Side-chain preferences of a minibinder against a DUF4268 protein

The target was a DUF4268 domain-containing protein from Bacteroidales.

Target sequence: MYSKEELKNLKLEFWESFAAFCEVQPYLRGRKKIWTLYDTKVKGVELKFDANRQGAYVILEVNHRSEDLRLEMFERLTWYKETLEQDFPEGLIWDICFVRENGRQVARIYVAKEGLDLHRRAHWGDFFTFMASQMYLLERNFMGIAEYLRE

Starting minibinder sequence: MDEKAKELYELILSGKLKNPWKAYGFYRYFKRNGYEEEAEKTKEKLKKLLKEKYGDNDFDEEFKE

A model of the two together, with the target as the first chain:
Amino acid sequence: MYSKEELKNLKLEFWESFAAFCEVQPYLRGRKKIWTLYDTKVKGVELKFDANRQGAYVILEVNHRSEDLRLEMFERLTWYKETLEQDFPEGLIWDICFVRENGRQVARIYVAKEGLDLHRRAHWGDFFTFMASQMYLLERNFMGIAEYLRE
Amino acid sequence: MDEKAKELYELILSGKLKNPWKAYGFYRYFKRNGYEEEAEKTKEKLKKLLKEKYGDNDFDEEFKE
Repeated sequence: MYSKEELKNLKLEFWESFAAFCEVQPYLRGRKKIWTLYDTKVKGVELKFDANRQGAYVILEVNHRSEDLRLEMFERLTWYKETLEQDFPEGLIWDICFVRENGRQVARIYVAKEGLDLHRRAHWGDFFTFMASQMYLLERNFMGIAEYLRE
Repeated sequence: MDEKAKELYELILSGKLKNPWKAYGFYRYFKRNGYEEEAEKTKEKLKKLLKEKYGDNDFDEEFKE
């Protein structure tokens, strides 16, 4: 059982370790923004990771505060479903109504690897391998359509 | 094997690379690209680095595949 401070330090170590892992992946060479993805240049759309005690998640999130704008963007993303799912043989999970822990409602399009626990360092290699490879694919696919989402 | 991969492998073998997660990254790279001898030698160094940093944790599951 980790104290609150120990858990904070564990999470910092996790993300620093992930960055170190990513630095040596040839397909991520020169992509420092992979571990700090926050500027897609599409308003209300983010690429992000979640890693917790249940698994690893690689996420395209639609987070407009206006429900109408959020649902409109989600629908526009469905027009490009085949492009977004390229090289995801089982596709992506499309969740139009996801509620964050703080109660905020968002939409998410994502892949997950469940059965991994952030608190177990023995699982970290599987986290990093999944997160790096899947975000590379999702970012690549998204960047192929991002221009069309800005109109 | 490209020139960057050779440089990184030499760092692992010499013991100059101390970060276990960089070493794990190379291990996965070598396994994915079929460099089996390099992967195996990297794995040996990686196990030592993990033990030095984290103690007697069981990391064998990380090398399944």

All structures and binding outcomes described here were predicted by computation, and none was measured in an experiment.

The first mutant combined K4I, Y24F and Y54R, and its predicted affinity was far lower than that of the starting design, which remained the baseline. Originally, binder Lys4 lay against target Arg29, binder Tyr24 against target Phe21 and Gly125, and binder Tyr54 against target Arg121 and Glu13, with a hydrogen bond to the latter. The mutant could not be placed reliably on the target, and no single mutation could be blamed.

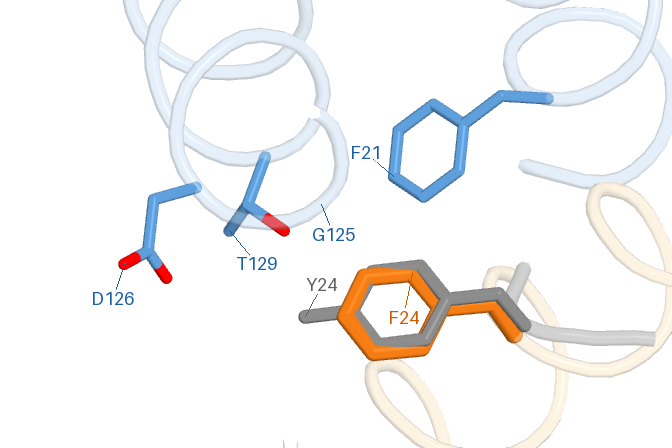
Y24F beside target Phe21, Gly125, Asp126 and Thr129, with the old side chain in gray, the new in orange and target residues in blue. These views use one predicted model apiece and draw its polar contacts as dashes; the text counts only contacts that most of the models share.

N57E was predicted to be advantageous and entered the baseline. Asn57, in a binder loop, had made no lasting contact, whereas glutamate formed a salt bridge with target Arg121. The longer, negatively charged side chain probably helped by reaching this positive group.

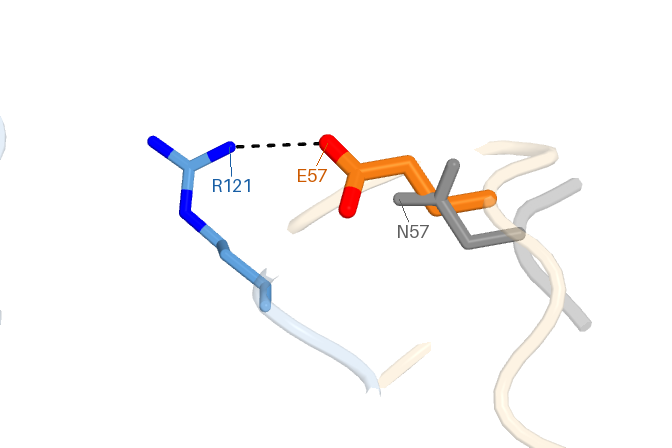
N57E beside target Arg121.

Y54N lowered predicted affinity sharply and was discarded. No reliable complex was obtained. In the binder's third helix, Tyr54 had hydrogen-bonded to target Glu13 while resting against Glu13 and Arg121. Asparagine can also donate a hydrogen bond, but was presumably too short to replace either the hydroxyl or the ring.

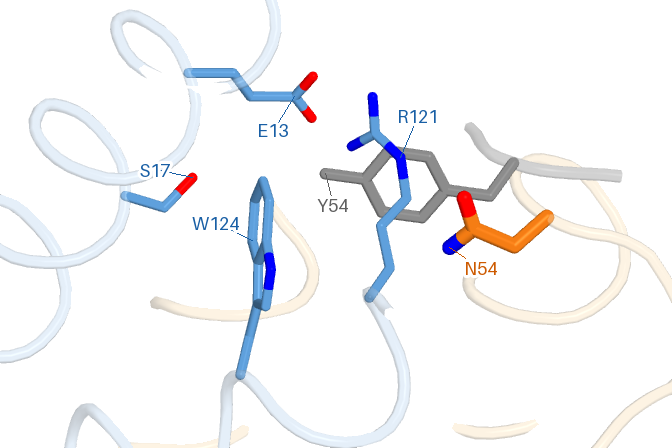
Y54N with target Glu13, Ser17, Arg121 and Trp124.

Together, G25M, Y29L and E57Q were predicted to be severely damaging, and the baseline stood. In the binder's second helix, the Gly25 backbone had hydrogen-bonded to target Gln25, and Tyr29 had leaned on target Pro26. Methionine may have crowded this close approach, while leucine removed a ring and glutamine the charge that paired with target Arg121. These effects could not be separated, and the mutant's binding mode was uncertain.

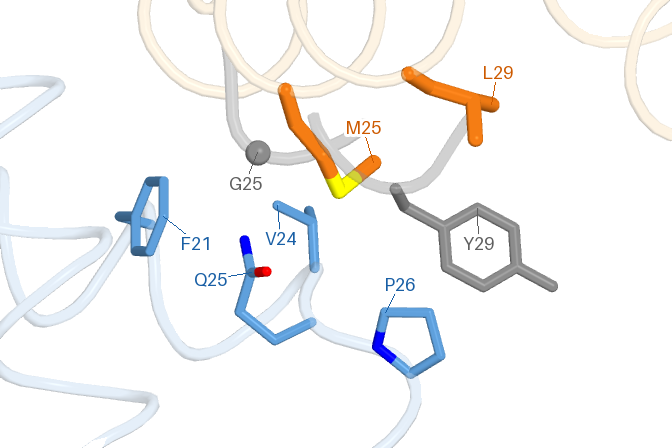
G25M and Y29L with target Phe21, Val24, Gln25 and Pro26.

With F26I, in the second helix, predicted affinity was higher, and the mutation was kept. Both side chains touched target Val24, but with isoleucine present, binder Arg28 also met target Phe21. The smaller, branched residue may have let the helix settle more closely.

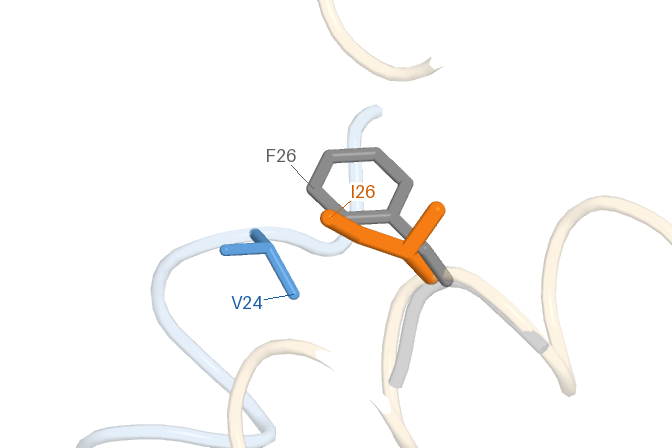
F26I beside target Val24.

The loop mutation F59Y was predicted to be damaging and was dropped. Phenylalanine had covered target Arg121 and Ala122, but tyrosine reached only Arg121. Binder Glu57 also lost its salt bridge, and binder Arg28 left target Phe21, suggesting that accommodating the added hydroxyl shifted the loop and its surroundings.

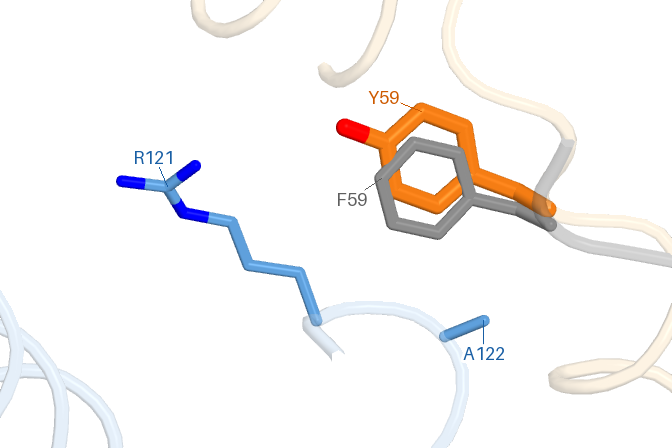
F59Y with target Arg121 and Ala122.

E57Y gave lower predicted affinity, so glutamate stayed. Tyrosine lay against target Arg121 and Ala122 and hydrogen-bonded to the Arg121 backbone, but the salt bridge disappeared, as did the contact of binder Arg28 with target Phe21. The new aromatic contacts apparently did not make up for these losses.

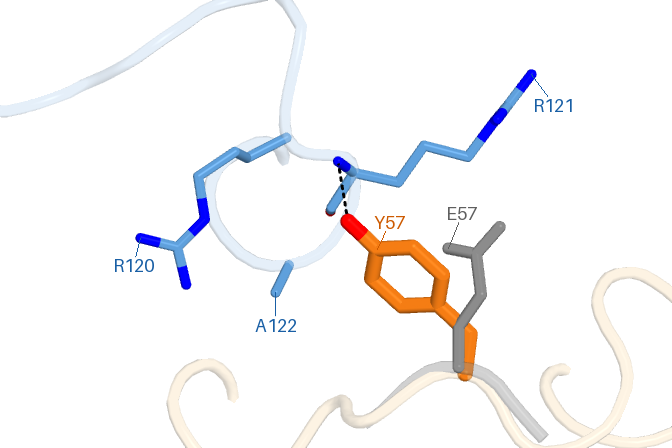
E57Y with target Arg120, Arg121 and Ala122.

For N19Y, predicted affinity fell below the baseline, and the mutation was not retained. Asn19, in a binder loop, had only grazed target Ala20. Tyrosine made fuller contact with Ala20 and target Ser17, hydrogen-bonding to the serine. However, binder Lys22 lost its contact with Ala20, and binder Lys4 came near the similarly charged target Arg29, which may have outweighed the local gain.

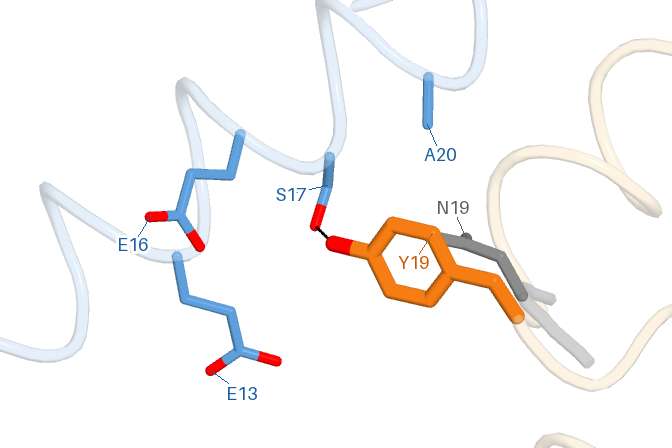
N19Y with target Glu13, Glu16, Ser17 and Ala20.

L8V, in the first helix, was predicted to be strongly advantageous and became part of the baseline. Leucine had scarcely reached target Val24, yet the shorter valine packed against it. Binder Asp2 gained a contact with target Pro26 and a salt bridge with target Arg29, and binder Lys4 came to rest on that arginine. Removing bulk probably allowed the binder's amino-terminal end to approach the target.

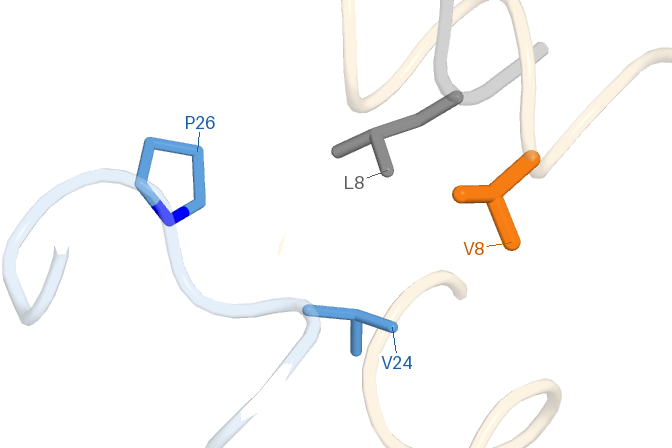
L8V with target Val24 and Pro26.

Predicted affinity was far lower with I26Y, which was rejected. Tyrosine still touched target Val24, but binder Asp2, Val8 and Arg28 parted from target Pro26, Val24 and Phe21, respectively. Like the earlier phenylalanine, a large ring here seemed to hold neighbouring residues away from the target.

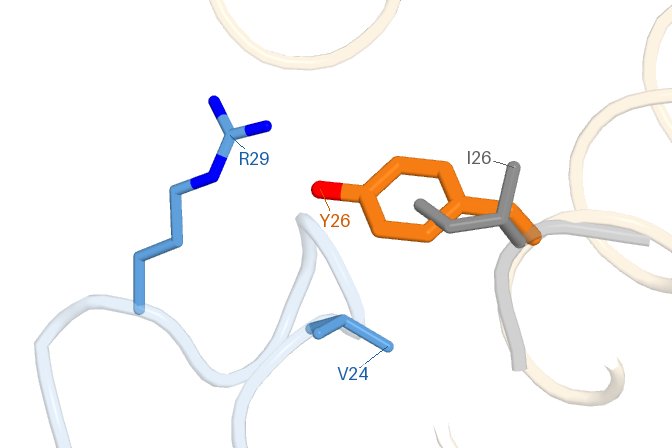
I26Y with target Val24 and Arg29.

I26V was predicted to be tolerated, with about the same affinity, and the baseline kept isoleucine. Valine preserved the contact with target Val24, consistent with a preference for compact, branched side chains. The hydrogen bond from binder Trp21 to target Ser17 and the salt bridge from binder Glu57 to target Arg121 were both lost, and the contacts did not explain why this cost so little.

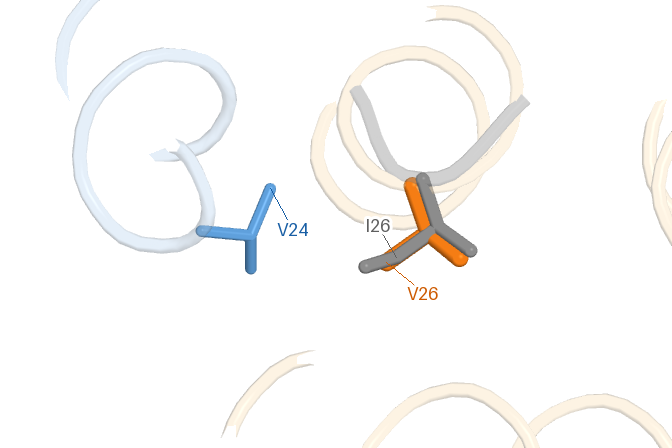
I26V beside target Val24.

The mutant carrying V8A, G25A and K53M had much lower predicted affinity and was set aside. Binder Ala8 no longer reached target Val24, and Met53 lost the lysine's faint contact with target Glu13. Binder Ala25 touched target Phe21, Val24 and Gln25 in place of the glycine's backbone hydrogen bond, while binder Asp2 and Ile26 lost their contacts. Even a methyl group at position 25 may have wedged the surfaces apart, although G25A was not tested alone.

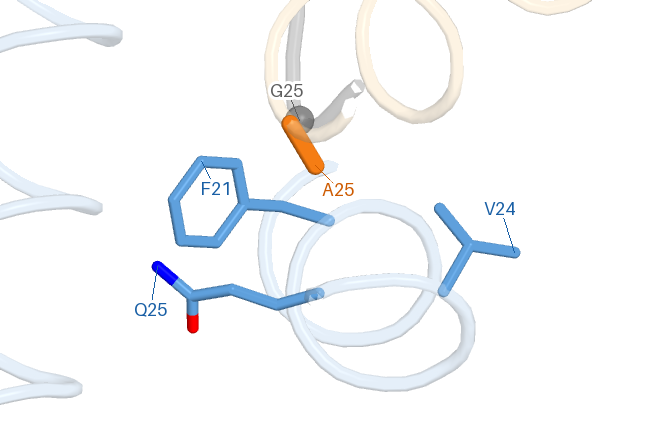
G25A with target Phe21, Val24 and Gln25.

R32P left predicted affinity essentially unchanged and was not adopted. Binder Arg32 had hydrogen-bonded to target Gln25 and rested on target Tyr27, whereas proline made no persistent contact. Binder Arg28 gained packing with target Thr129, and binder Glu57 lost packing with target Arg121. Proline usually disrupts helices, but may have been accommodated this late in the second helix, and the Arg32 contacts appeared dispensable.

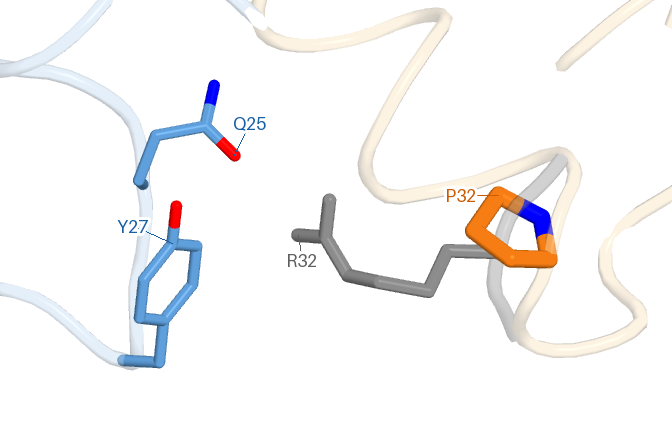
R32P with target Gln25 and Tyr27.

K22I, in the second helix, was predicted to be damaging, so lysine remained. It had stretched across target Ala20 and Val24 and formed a salt bridge with target Glu23. Isoleucine kept only the Ala20 contact, and binder Glu57 lost its packing with target Arg121. The site probably needed the lysine's reach and terminal charge.

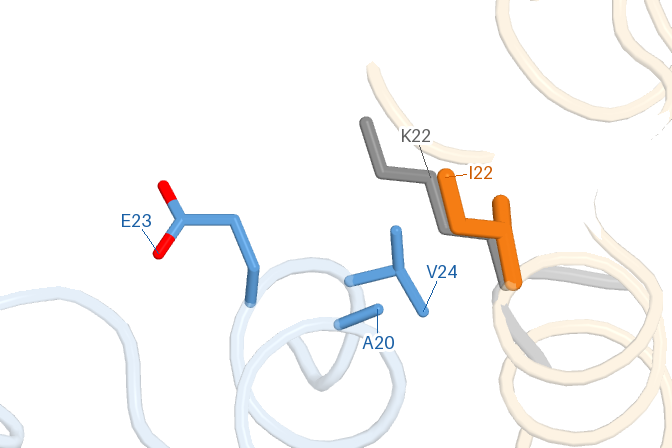
K22I with target Ala20, Glu23 and Val24.

A large fall in predicted affinity followed D2Y, and the baseline was unchanged. Near the binder's amino terminus, aspartate had touched target Pro26 and paired with target Arg29, but tyrosine found no stable partner. Binder Met1 took over Pro26 and binder Glu61 paired with target Arg120, while binder Arg28 and Glu57 lost packing contacts. A small acidic residue seemed better suited to the neighbourhood of Arg29.

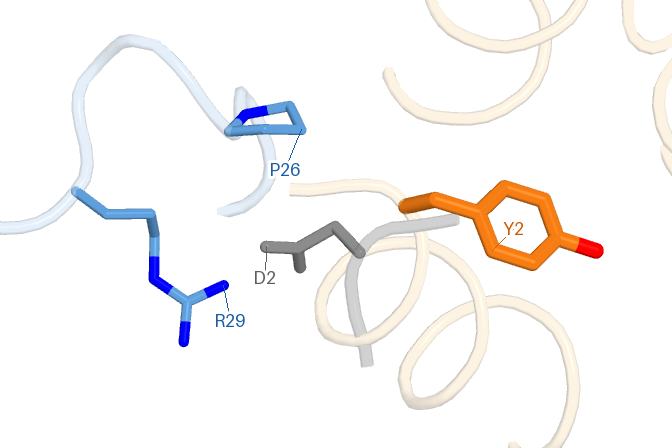
D2Y with target Pro26 and Arg29.

Combining D2N, R28Y and Y29F lowered predicted affinity, and none was carried forward. Binder Tyr28 kept the contact with target Phe21 and added Thr129, and binder Phe29 still met target Pro26. Asn2, however, lost the aspartate's contacts, and binder Lys4 and Val8 left target Arg29 and Val24. Losing the negative charge may have released the first helix, though the other mutations could have contributed.

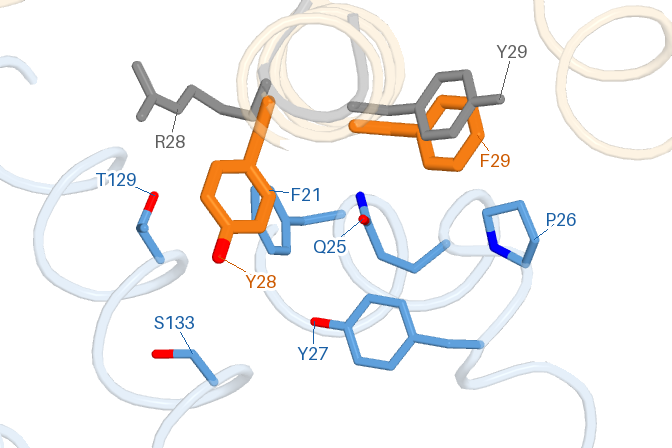
R28Y and Y29F with target Phe21, Pro26, Thr129 and nearby residues.

Combining Y24L, R32E and D58E raised predicted affinity, and this mutant became the baseline. Binder Leu24 kept the contact with target Gly125 but gave up Phe21. Binder Glu32 lost the arginine's contacts and only brushed target Thr129, while loop residue Glu58, like the aspartate, hardly reached target Ala122. Elsewhere, binder Trp21 gained contact with target Arg121, and binder Arg28 settled on target Gly125, hydrogen-bonding to its backbone. Binder Glu62 left target Ala122 and the similarly charged Asp126. Closer seating of the second helix and reduced repulsion were plausible explanations, but no mutation could be credited individually.

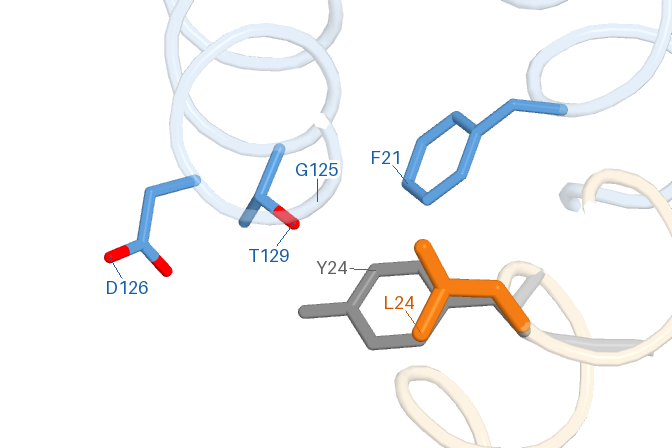
Y24L with target Phe21, Gly125, Asp126 and Thr129.

F59L was predicted to be damaging and was not kept. Where the ring had covered target Arg121 and Ala122, leucine only skimmed Ala122. Binder Trp21 lost its packing with Arg121, binder Glu57 its salt bridge, and binder Arg28 its packing with target Gly125. Taken with F59Y, this suggested that a ring without a hydroxyl best supported the loop.

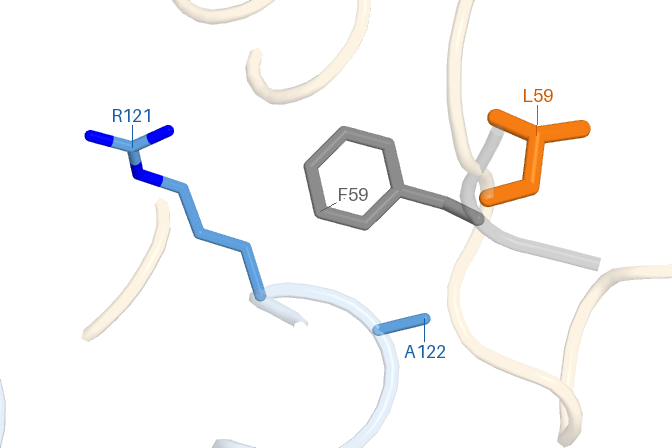
F59L with target Arg121 and Ala122.

When K22I was made in the current baseline, predicted affinity was again lower, and lysine was retained. Isoleucine touched target Ala20 but lost Val24 and the salt bridge with Glu23, supporting the same need for length and charge in both backgrounds.

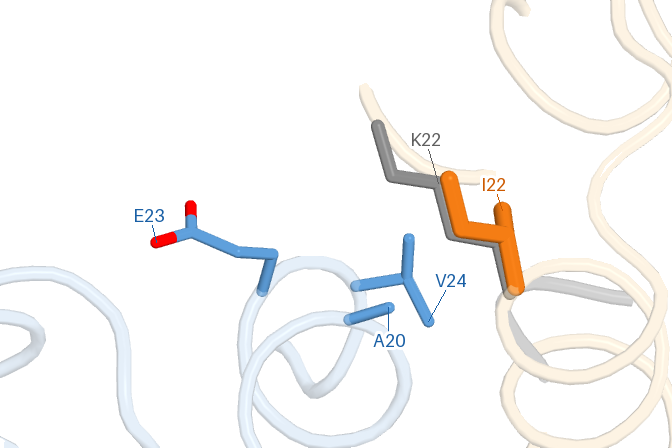
K22I beside target Ala20, Glu23 and Val24.

The best design overall carried L8V, Y24L, F26I, R32E, N57E and D58E. Its predicted affinity was far higher than that of the starting design, and its interface was modelled with confidence.

Final minibinder sequence: MDEKAKEVYELILSGKLKNPWKALGIYRYFKENGYEEEAEKTKEKLKKLLKEKYGDEEFDEEFKE

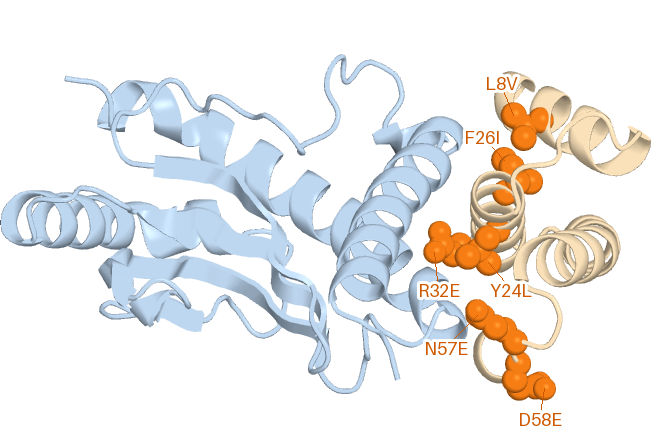
The final complex, with the target in pale blue, the binder in pale orange and side chains that differ from the start as orange spheres.

Overall, the predictions favored an interface centred on the binder's second helix. Trp21, which was never varied, lay against target Ser17, Arg121, Trp124 and Phe128. Binder Arg28 engaged target Phe21, Gly125, Asp126 and Thr129, and binder Tyr29 met target Pro26. Around target Val24, compact branched residues were preferred, with valine at binder position 8 and isoleucine or valine at 26. Opposite charges flanked this patch, pairing binder Asp2, Lys22 and Glu57 with target Arg29, Glu23 and Arg121, respectively. Near Arg121, the favored binder rings were tyrosine at 54, which also bonded to target Glu13, and phenylalanine at 59.

Binder position 32 appeared permissive, while the support for Leu24 and Gly25 came only from combined mutations. The predictions argued against aromatic bulk at positions 2, 19 and 26, against smaller residues at 54 and 59, and against giving up the paired charges, even where the replacement made new contacts of its own.